Side-chain changes in an antibody Fv against a bacterial acylphosphatase

The surface that the antibody covers on this bacterial acylphosphatase centres on a helix rich in acidic residues, which ends in two histidines and leads through a short lysine-bearing loop into a strand. The structures and outcomes described here are model predictions, and none has been checked by experiment.

Target sequence: MTVERKRAQIRIAGKVQGVFFRASAREQARARNLGGWVRNNPDGTVEAVLEGPADDVEEVVEWAHHGPKAAQVDDIDVQWMDPKGDVQTFEVRR

Starting Fv, heavy and light variable domains: VH: QVQLQQSGAELMKPGASVKISCKATGYTFTDNYMEWVKQRPGHGLEWIGEINMYNGGANYNEKFKGKATFTADTSSNTAYMQLSSLTSEDSAVYYCARLEIDPPYYIGYWGQGTSVTVSS VL: DIKMTQSPSSMYASLGERVTITCKASQDVDFLVSWFQQKPGKSPKTLIYRTSKLADGVPSRFSGSGSGQDYSLTISSLEYEDMGIYYCLQRKVKSYTFGSGTKLEIK

Predicted starting complex, target first:
């Protein structure tokens, strides 16, 4: 059965680096077999791309509003777009 | 299982401060945020803010910055909200509510409410 | 802040009727909408989260739908215990905002 697919690009601000955000995002995404990546930006934000079944992407985006327990998320920007099919696995990037 | 038990009703004078407690009892799960909500007749529900019960970090609704201050005691599973410089506008029922940060990500538990009345 | 415009403010309906309550957000809230029920003298109770997901213990006669700026809560067949005030909430943007509420009464 074919399910609706989505892609999200998110940028997360707050106390989000050095709190296992990237590792936690990978865990969330891989548990749902999502493609994409996550990285720390020089400005202190965390950026991620998530692609896969719509309900699963939405759930990880919802999680990212608070992140792992050590994080303090002040703000999140979510940009939804059509799936590109260019990410098959989920990786932490530099 | 989990119940949120809030402190009792408060009758306060203008200009005073009040501290409301919200204790989670019963089976304690994963880490969570405690949400705080104000209800006045004619104004519905207003989100005051939230506190991370693990690290004490808080997010406040802009309207309540300077009015509300959140703290948490992780050893007793108790969250607190202090309201300062009370006016009649602060007369309301105040709720705590627990937001899970593990799946499913929703508010699963609400306290019974704490009535605060500020006399003129 | 995102304004959640809830309609109607109050309504009367008969037992067994299909009831629909709506919320319109002032901007796209990306399905991060919850619905709550509050009975007189009681705390709010979560019915729906993330647009359409039923909270534990909520009867299947409740459903939610929507996208973008437009969201609704439906009761497929009204029961007497469904009387109360219903609120929507957006959780896309902090500060989170509630709708103004819908009082549902049985005639």
């Amino acid at each position: 059965m074919t399910v609706e697919r989505k892609r999200a690009q998110i940028r997360i601000a707050g106390k989000v680096q050095g709190v296992f955000f990237r590792a936690s995002a990978r865990e969330q995404a891989r548990a749902r077999n999502l493609g994409g990546w996550v990285r720390n930006n020089p400005d202190g934000t965390v950026e991620a791309v998530l692609e896969g079944p719509a309900d699963d992407v939405e759930e990880v985006v919802e999680w990212a509003h608070h992140g792992p327990k050590a994080a303090q998320v002040d703000d999140i920007d979510v940009q939804w777009m059509d799936p590109k099919g260019d990410v098959q696995t989920f990786e932490v990037r530099r | 299982q989990v119940q949120l038990q809030q402190s009792g009703a408060e009758l306060m004078k203008p200009g005073a401060s009040v501290k409301i407690s919200c204790k989670a009892t019963g089976y304690t799960f994963t880490d969570n945020y405690m949400e705080w909500v104000k209800q006045r007749p004619g104004h519905g529900l207003e989100w005051i803010g939230e506190i991370n019960m693990y690290n004490g970090g808080a997010n406040y609704n802009e309207k309540f910055k300077g009015k509300a201050t959140f703290t948490a005691d992780t050893s007793s599973n108790t969250a607190y909200m202090q309201l300062s410089s009370l006016t009649s506008e602060d007369s309301a029922v105040y709720y705590c509510a627990r937001l899970e940060i593990d799946p499913p990500y929703y508010i699963g538990y609400w306290g019974q409410g704490t009535s605060v009345t500020v006399s003129s | 802040d995102i304004k959640m415009t809830q309609s109607p403010s109050s309504m009367y309906a008969s037992l067994g009727e299909r009831v629909t309550i709506t919320c319109k957000a002032s901007q796209d809230v990306d399905f991060l909408v919850s619905w709550f029920q509050q009975k007189p003298g009681k705390s709010p109770k979560t019915l729906i989260y993330r647009t359409s997901k039923l909270a534990d213990g909520v009867p299947s006669r409740f459903s939610g739908s929507g996208s973008g700026q437009d969201y609704s809560l439906t009761i497929s067949s009204l029961e007497y215990e469904d009387m109360g005030i219903y609120y929507c909430l957006q959780r896309k943007v902090k500060s989170y905002t509630f709708g103004s509420g819908t009082k549902l009464e049985i005639k």

Numbering is sequential along each chain. Antibody residues are marked heavy or light, and unmarked residues belong to the target. The light chain faces the acidic D55, E58, E59 and E62, while the heavy chain covers W63, H66 and the stretch from K69 to Q72. Each variant is built on and compared with the baseline, the best design up to that point.

Heavy N52T/light Y96F is predicted to be a large setback for binding. In the baseline, heavy N52 in CDR-H2 hydrogen bonds to the backbone of K69 and A71, and light Y96 in CDR-L3 grazes H66. The variant has no reliable docked structure. Threonine may be too short to replace the asparagine amide, but phenylalanine also removes a hydroxyl, and the two effects cannot be separated.

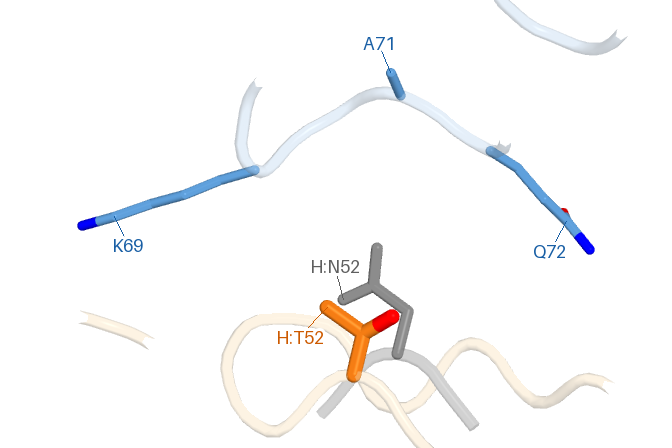
Heavy N52T near target K69, A71 and Q72, with the old side chain gray, the new one orange and target residues blue. The close-ups each come from a single predicted structure, whose polar contacts are dashed; the description keeps to bonds found in a majority of the models.

The light R91K/Y96W variant is expected to gain affinity. Within CDR-L3, light R91 forms a salt bridge with E62, whereas lysine only brushes E62 and H65. Light W96 rests against H66, which tyrosine hardly reached. Heavy L99 also comes against H66, and light K94 gains a hydrogen bond to it while losing one to the V73 backbone. Closer enclosure of the histidine plausibly outweighs the lost bridge, although neither change is tested alone. Both enter the baseline.

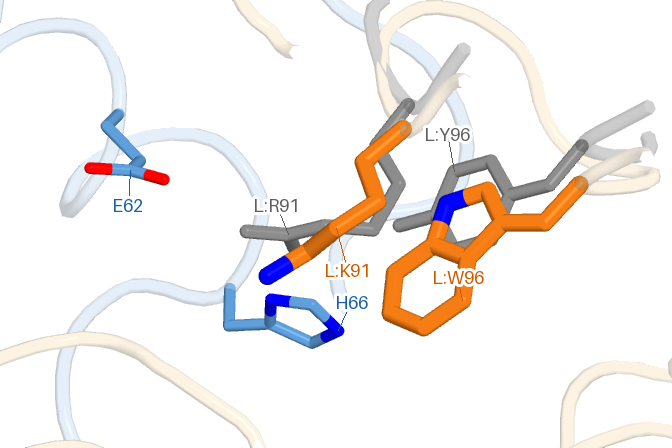
Light R91K/Y96W with target E62 and H66.

With light L32K, computed affinity falls sharply. Light L32 in CDR-L1 lies against E62 and H65, and with lysine the complex cannot be modelled with confidence. A positive charge might seem suited to a neighbouring glutamate, but the position probably needs the compact nonpolar surface of leucine.

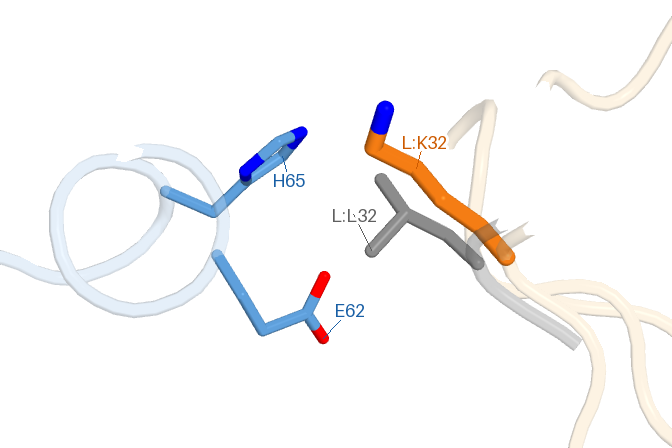
Light L32K with target E62 and H65.

Predicted binding with light K91Y worsens greatly. Light K91 makes only marginal contact with E62 and H65, yet the tyrosine variant finds no dependable binding mode. So slight a contact does not explain the result. The ring may be too bulky, or the charge near E62 may matter even without a salt bridge.

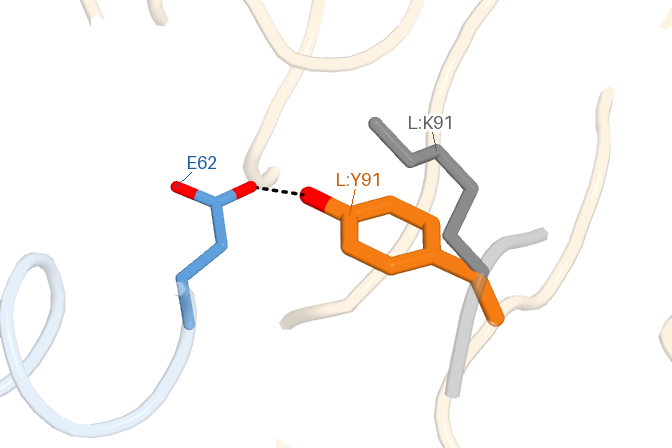
Light K91Y beside target E62.

For heavy G57T, the modelled binding outlook is negative. Heavy G57 in CDR-H2 scarcely reaches Q72, and threonine adds a hydrogen bond to it. However, heavy N52 loses its bond to the A71 backbone, and heavy N55 loses those to A70 and A71. The added side chain appears to disturb the fit between the two loops, at a cost the new bond does not repay.

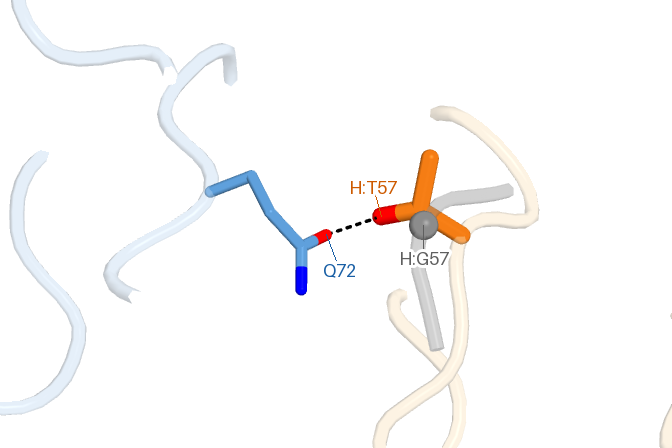
Heavy G57T beside target Q72.

Heavy I101Q/light K53Y ranks as a major loss in predicted binding. Heavy I101 in CDR-H3 lies against K69, and light K53 in CDR-L2 forms a salt bridge with D55. Glutamine makes the first position polar and tyrosine removes the charge from the second. No well-defined complex emerges, and either change could be responsible.

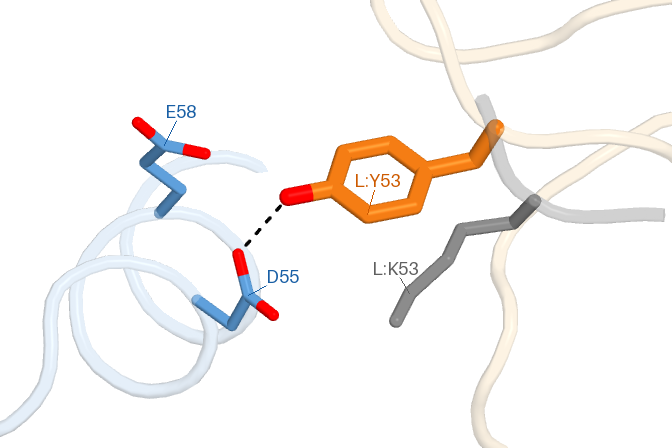
Light K53Y with target D55 and E58.

The heavy Y33D/G57N variant is expected to lose much of its affinity. Heavy Y33 in CDR-H1 sets its ring against H66, and heavy G57 sits just within reach of Q72. Aspartate removes that aromatic surface, while asparagine adds bulk where threonine was already unfavourable. The variant's placement is too uncertain to assign contacts or to divide the loss between the changes.

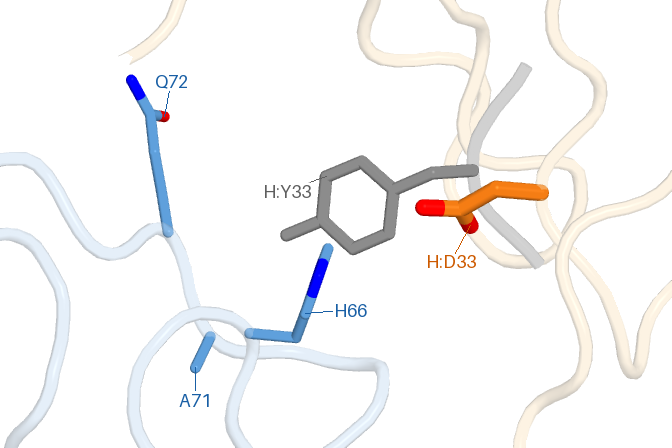
Heavy Y33D with target H66, A71 and Q72.

With heavy G57A/Y105L, modelled affinity drops steeply. Heavy Y105 in CDR-H3 hydrogen bonds to Q28 and covers E59, E62 and W63, whereas leucine meets E62 and H65. Heavy P104 comes against E59 and E62, and heavy D102 sits close to the like charge of E59. Heavy A57 gains contact with Q72, but heavy N52 and N55 again lose their bonds to the backbone around A71. Both loops seem to shift, and this variant cannot show which change drives the loss.

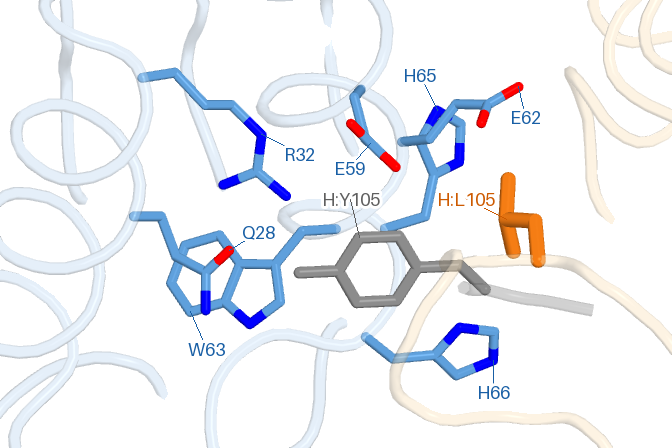
Heavy Y105L with target Q28, E59, E62, W63 and H65 among the residues drawn.

Computed binding with light L32Y worsens. Tyrosine keeps the leucine's contacts with E62 and H65 and extends to W80, which light D30 now also touches. In exchange, light F31 loses contact with E58 and light R50 no longer lies along E62. The larger ring probably displaces its neighbours, so leucine remains preferred over both replacements.

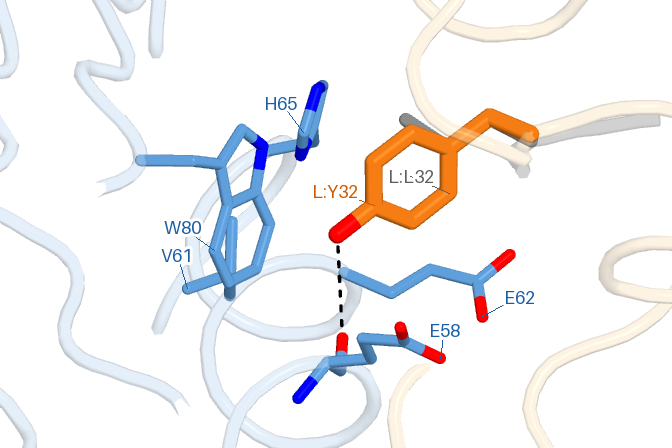
Light L32Y with target E58, E62, H65 and W80 among the residues drawn.

For heavy N55Q/light F31S, the predicted binding outlook is roughly neutral. Heavy N55 bonds to the backbone of A70 and A71; glutamine keeps the A71 bond, rests against A70 and adds a bond to Q72. Light F31 lies against E58 and W80, while serine makes no lasting contact. Light L32 also loses H65, and light R50 loses its close fit with E62. The changes may each be tolerated or may offset one another, and neither is carried forward.

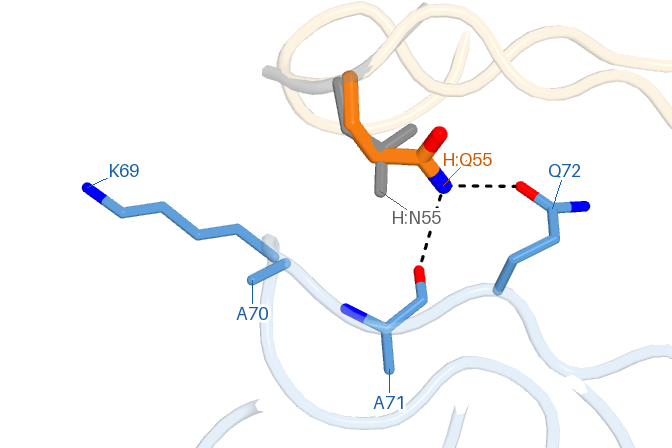
Heavy N55Q with target K69, A70, A71 and Q72.

Light R50K counts as a severe loss for modelled binding. Light R50 in CDR-L2 forms salt bridges with D55, E58 and E62, bonds to the D55 backbone and lies along E59. Lysine keeps the charge but yields no credible docking. The broad guanidinium group of arginine can engage several carboxylates at once, which a single amine probably cannot match.

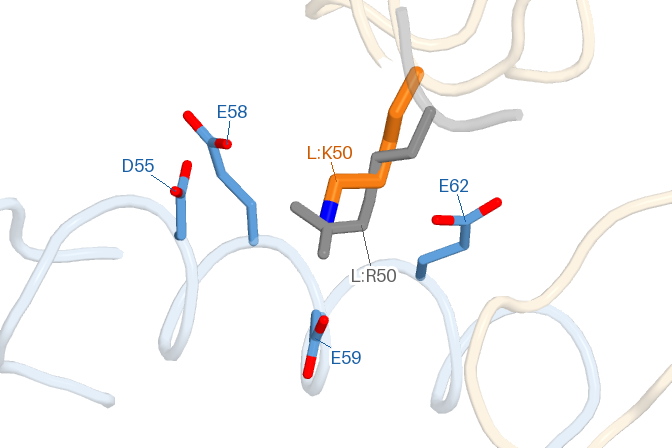
Light R50K with target D55, E58, E59 and E62.

The heavy Y105I variant is predicted to gain affinity. Isoleucine gives up the tyrosine's hydrogen bond to Q28 and its contact with E59, but stays against E62 and W63. Heavy P103 now also reaches W63, while heavy N59 loses its bond to Q72. The smaller, beta-branched side chain may let CDR-H3 settle closer to the tryptophan. This variant becomes the baseline.

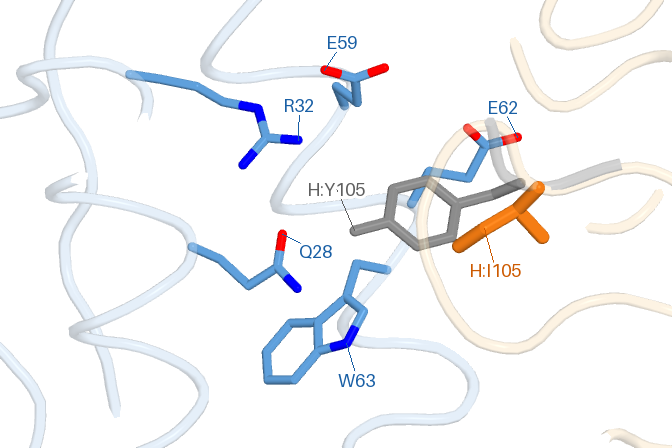
Heavy Y105I with target Q28, R32, E59, E62 and W63.

With heavy Y54D, expected affinity falls. Heavy Y54 in CDR-H2 covers K69 and A70, whereas aspartate touches only K69 and forms no salt bridge with it. The existing bridge from heavy D31 to K69 also disappears. Heavy N59 regains its bond to Q72 and light K91 pairs with E62, but these apparently do not compensate. The ring seems more useful here than a second acid.

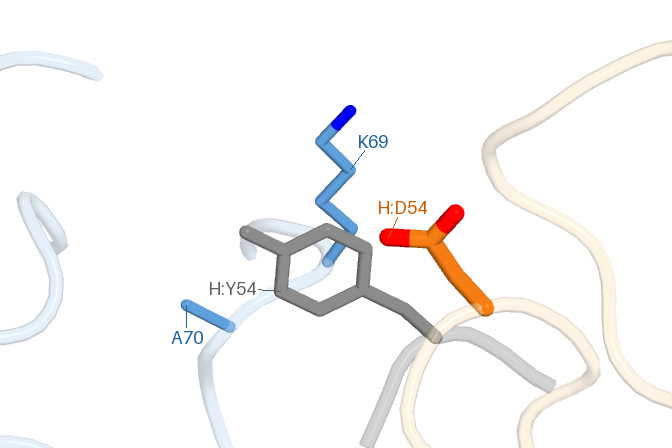
Heavy Y54D with target K69 and A70.

Predicted binding with light R50N worsens drastically. In the current baseline, light R50 bridges D55, E59 and E62, while the short, neutral asparagine offers only a hydrogen bond to E62. The heavy N59 bond to Q72 and the light K91 bridge to E62 appear here too, without rescuing the variant. Together with the lysine result, this suggests that the site needs both the charge and the shape of arginine.

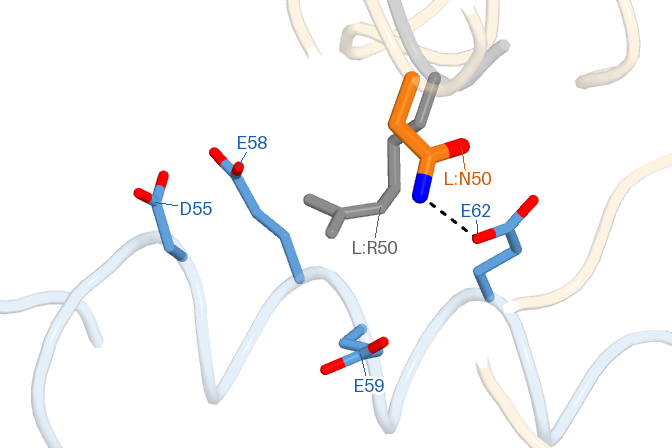
Light R50N with target D55, E58, E59 and E62.

For heavy I105L, the computed binding outlook is strongly negative. Heavy I105 contacts E62 and W63, while leucine leaves W63 for H65, as it did in heavy G57A/Y105L. Heavy N52 and N55 again lose their backbone bonds around A71, this time with heavy G57 intact. Heavy E50 gains contact with H66, and heavy N55 and N59 gain bonds to the K69 backbone and Q72, respectively. Leucine alone is thus enough to rearrange the modelled interface, probably because its branching fits poorly beside W63.

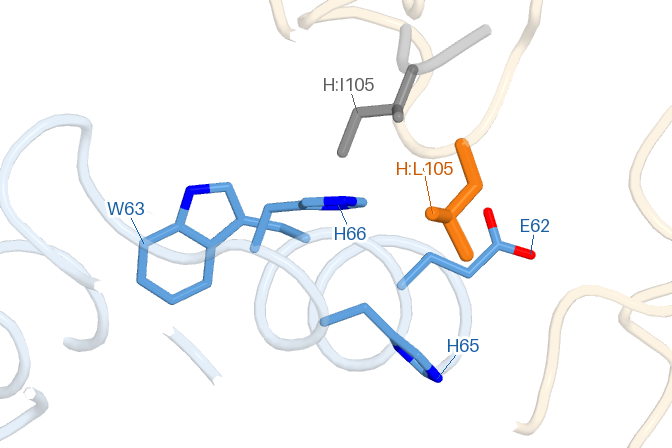
Heavy I105L with target E62, W63, H65 and H66.

The best design overall carries heavy Y105I and light R91K/Y96W. Its interface is modelled with confidence, and its predicted binding is far better than that of the starting Fv.

Final Fv: VH: QVQLQQSGAELMKPGASVKISCKATGYTFTDNYMEWVKQRPGHGLEWIGEINMYNGGANYNEKFKGKATFTADTSSNTAYMQLSSLTSEDSAVYYCARLEIDPPIYIGYWGQGTSVTVSS VL: DIKMTQSPSSMYASLGERVTITCKASQDVDFLVSWFQQKPGKSPKTLIYRTSKLADGVPSRFSGSGSGQDYSLTISSLEYEDMGIYYCLQKKVKSWTFGSGTKLEIK

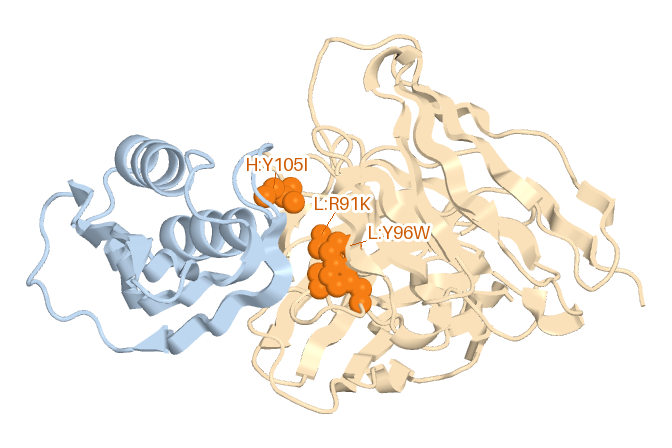
The final complex, with the target pale blue, the antibody pale orange and side chains that differ from the start as orange spheres.

On the acidic helix, the predictions favour arginine at light 50, with leucine at light 32 against E62 and H65. At heavy 105 they favour isoleucine against W63, ahead of tyrosine and well ahead of leucine. H66 is best enclosed by heavy Y33, heavy L99 and light W96, with hydrogen bonds from heavy E50 and light K94; the evidence for light W96 comes only in combination with light K91. The K69 to A71 loop suits an aromatic ring at heavy 54, backbone-binding amides at heavy 52 and 55, and glycine at heavy 57. Heavy N52, Y33 and I101 and light K53 are worth keeping, although each was changed only as part of a pair.

The predictions argue against replacing light R50, even with lysine, against tyrosine at light 32 or 91, and against trading the nonpolar contact of light L32 or heavy Y54 for a seemingly complementary charge. They also disfavour adding a contact at the expense of the hydrogen bonds to the target's loop backbone.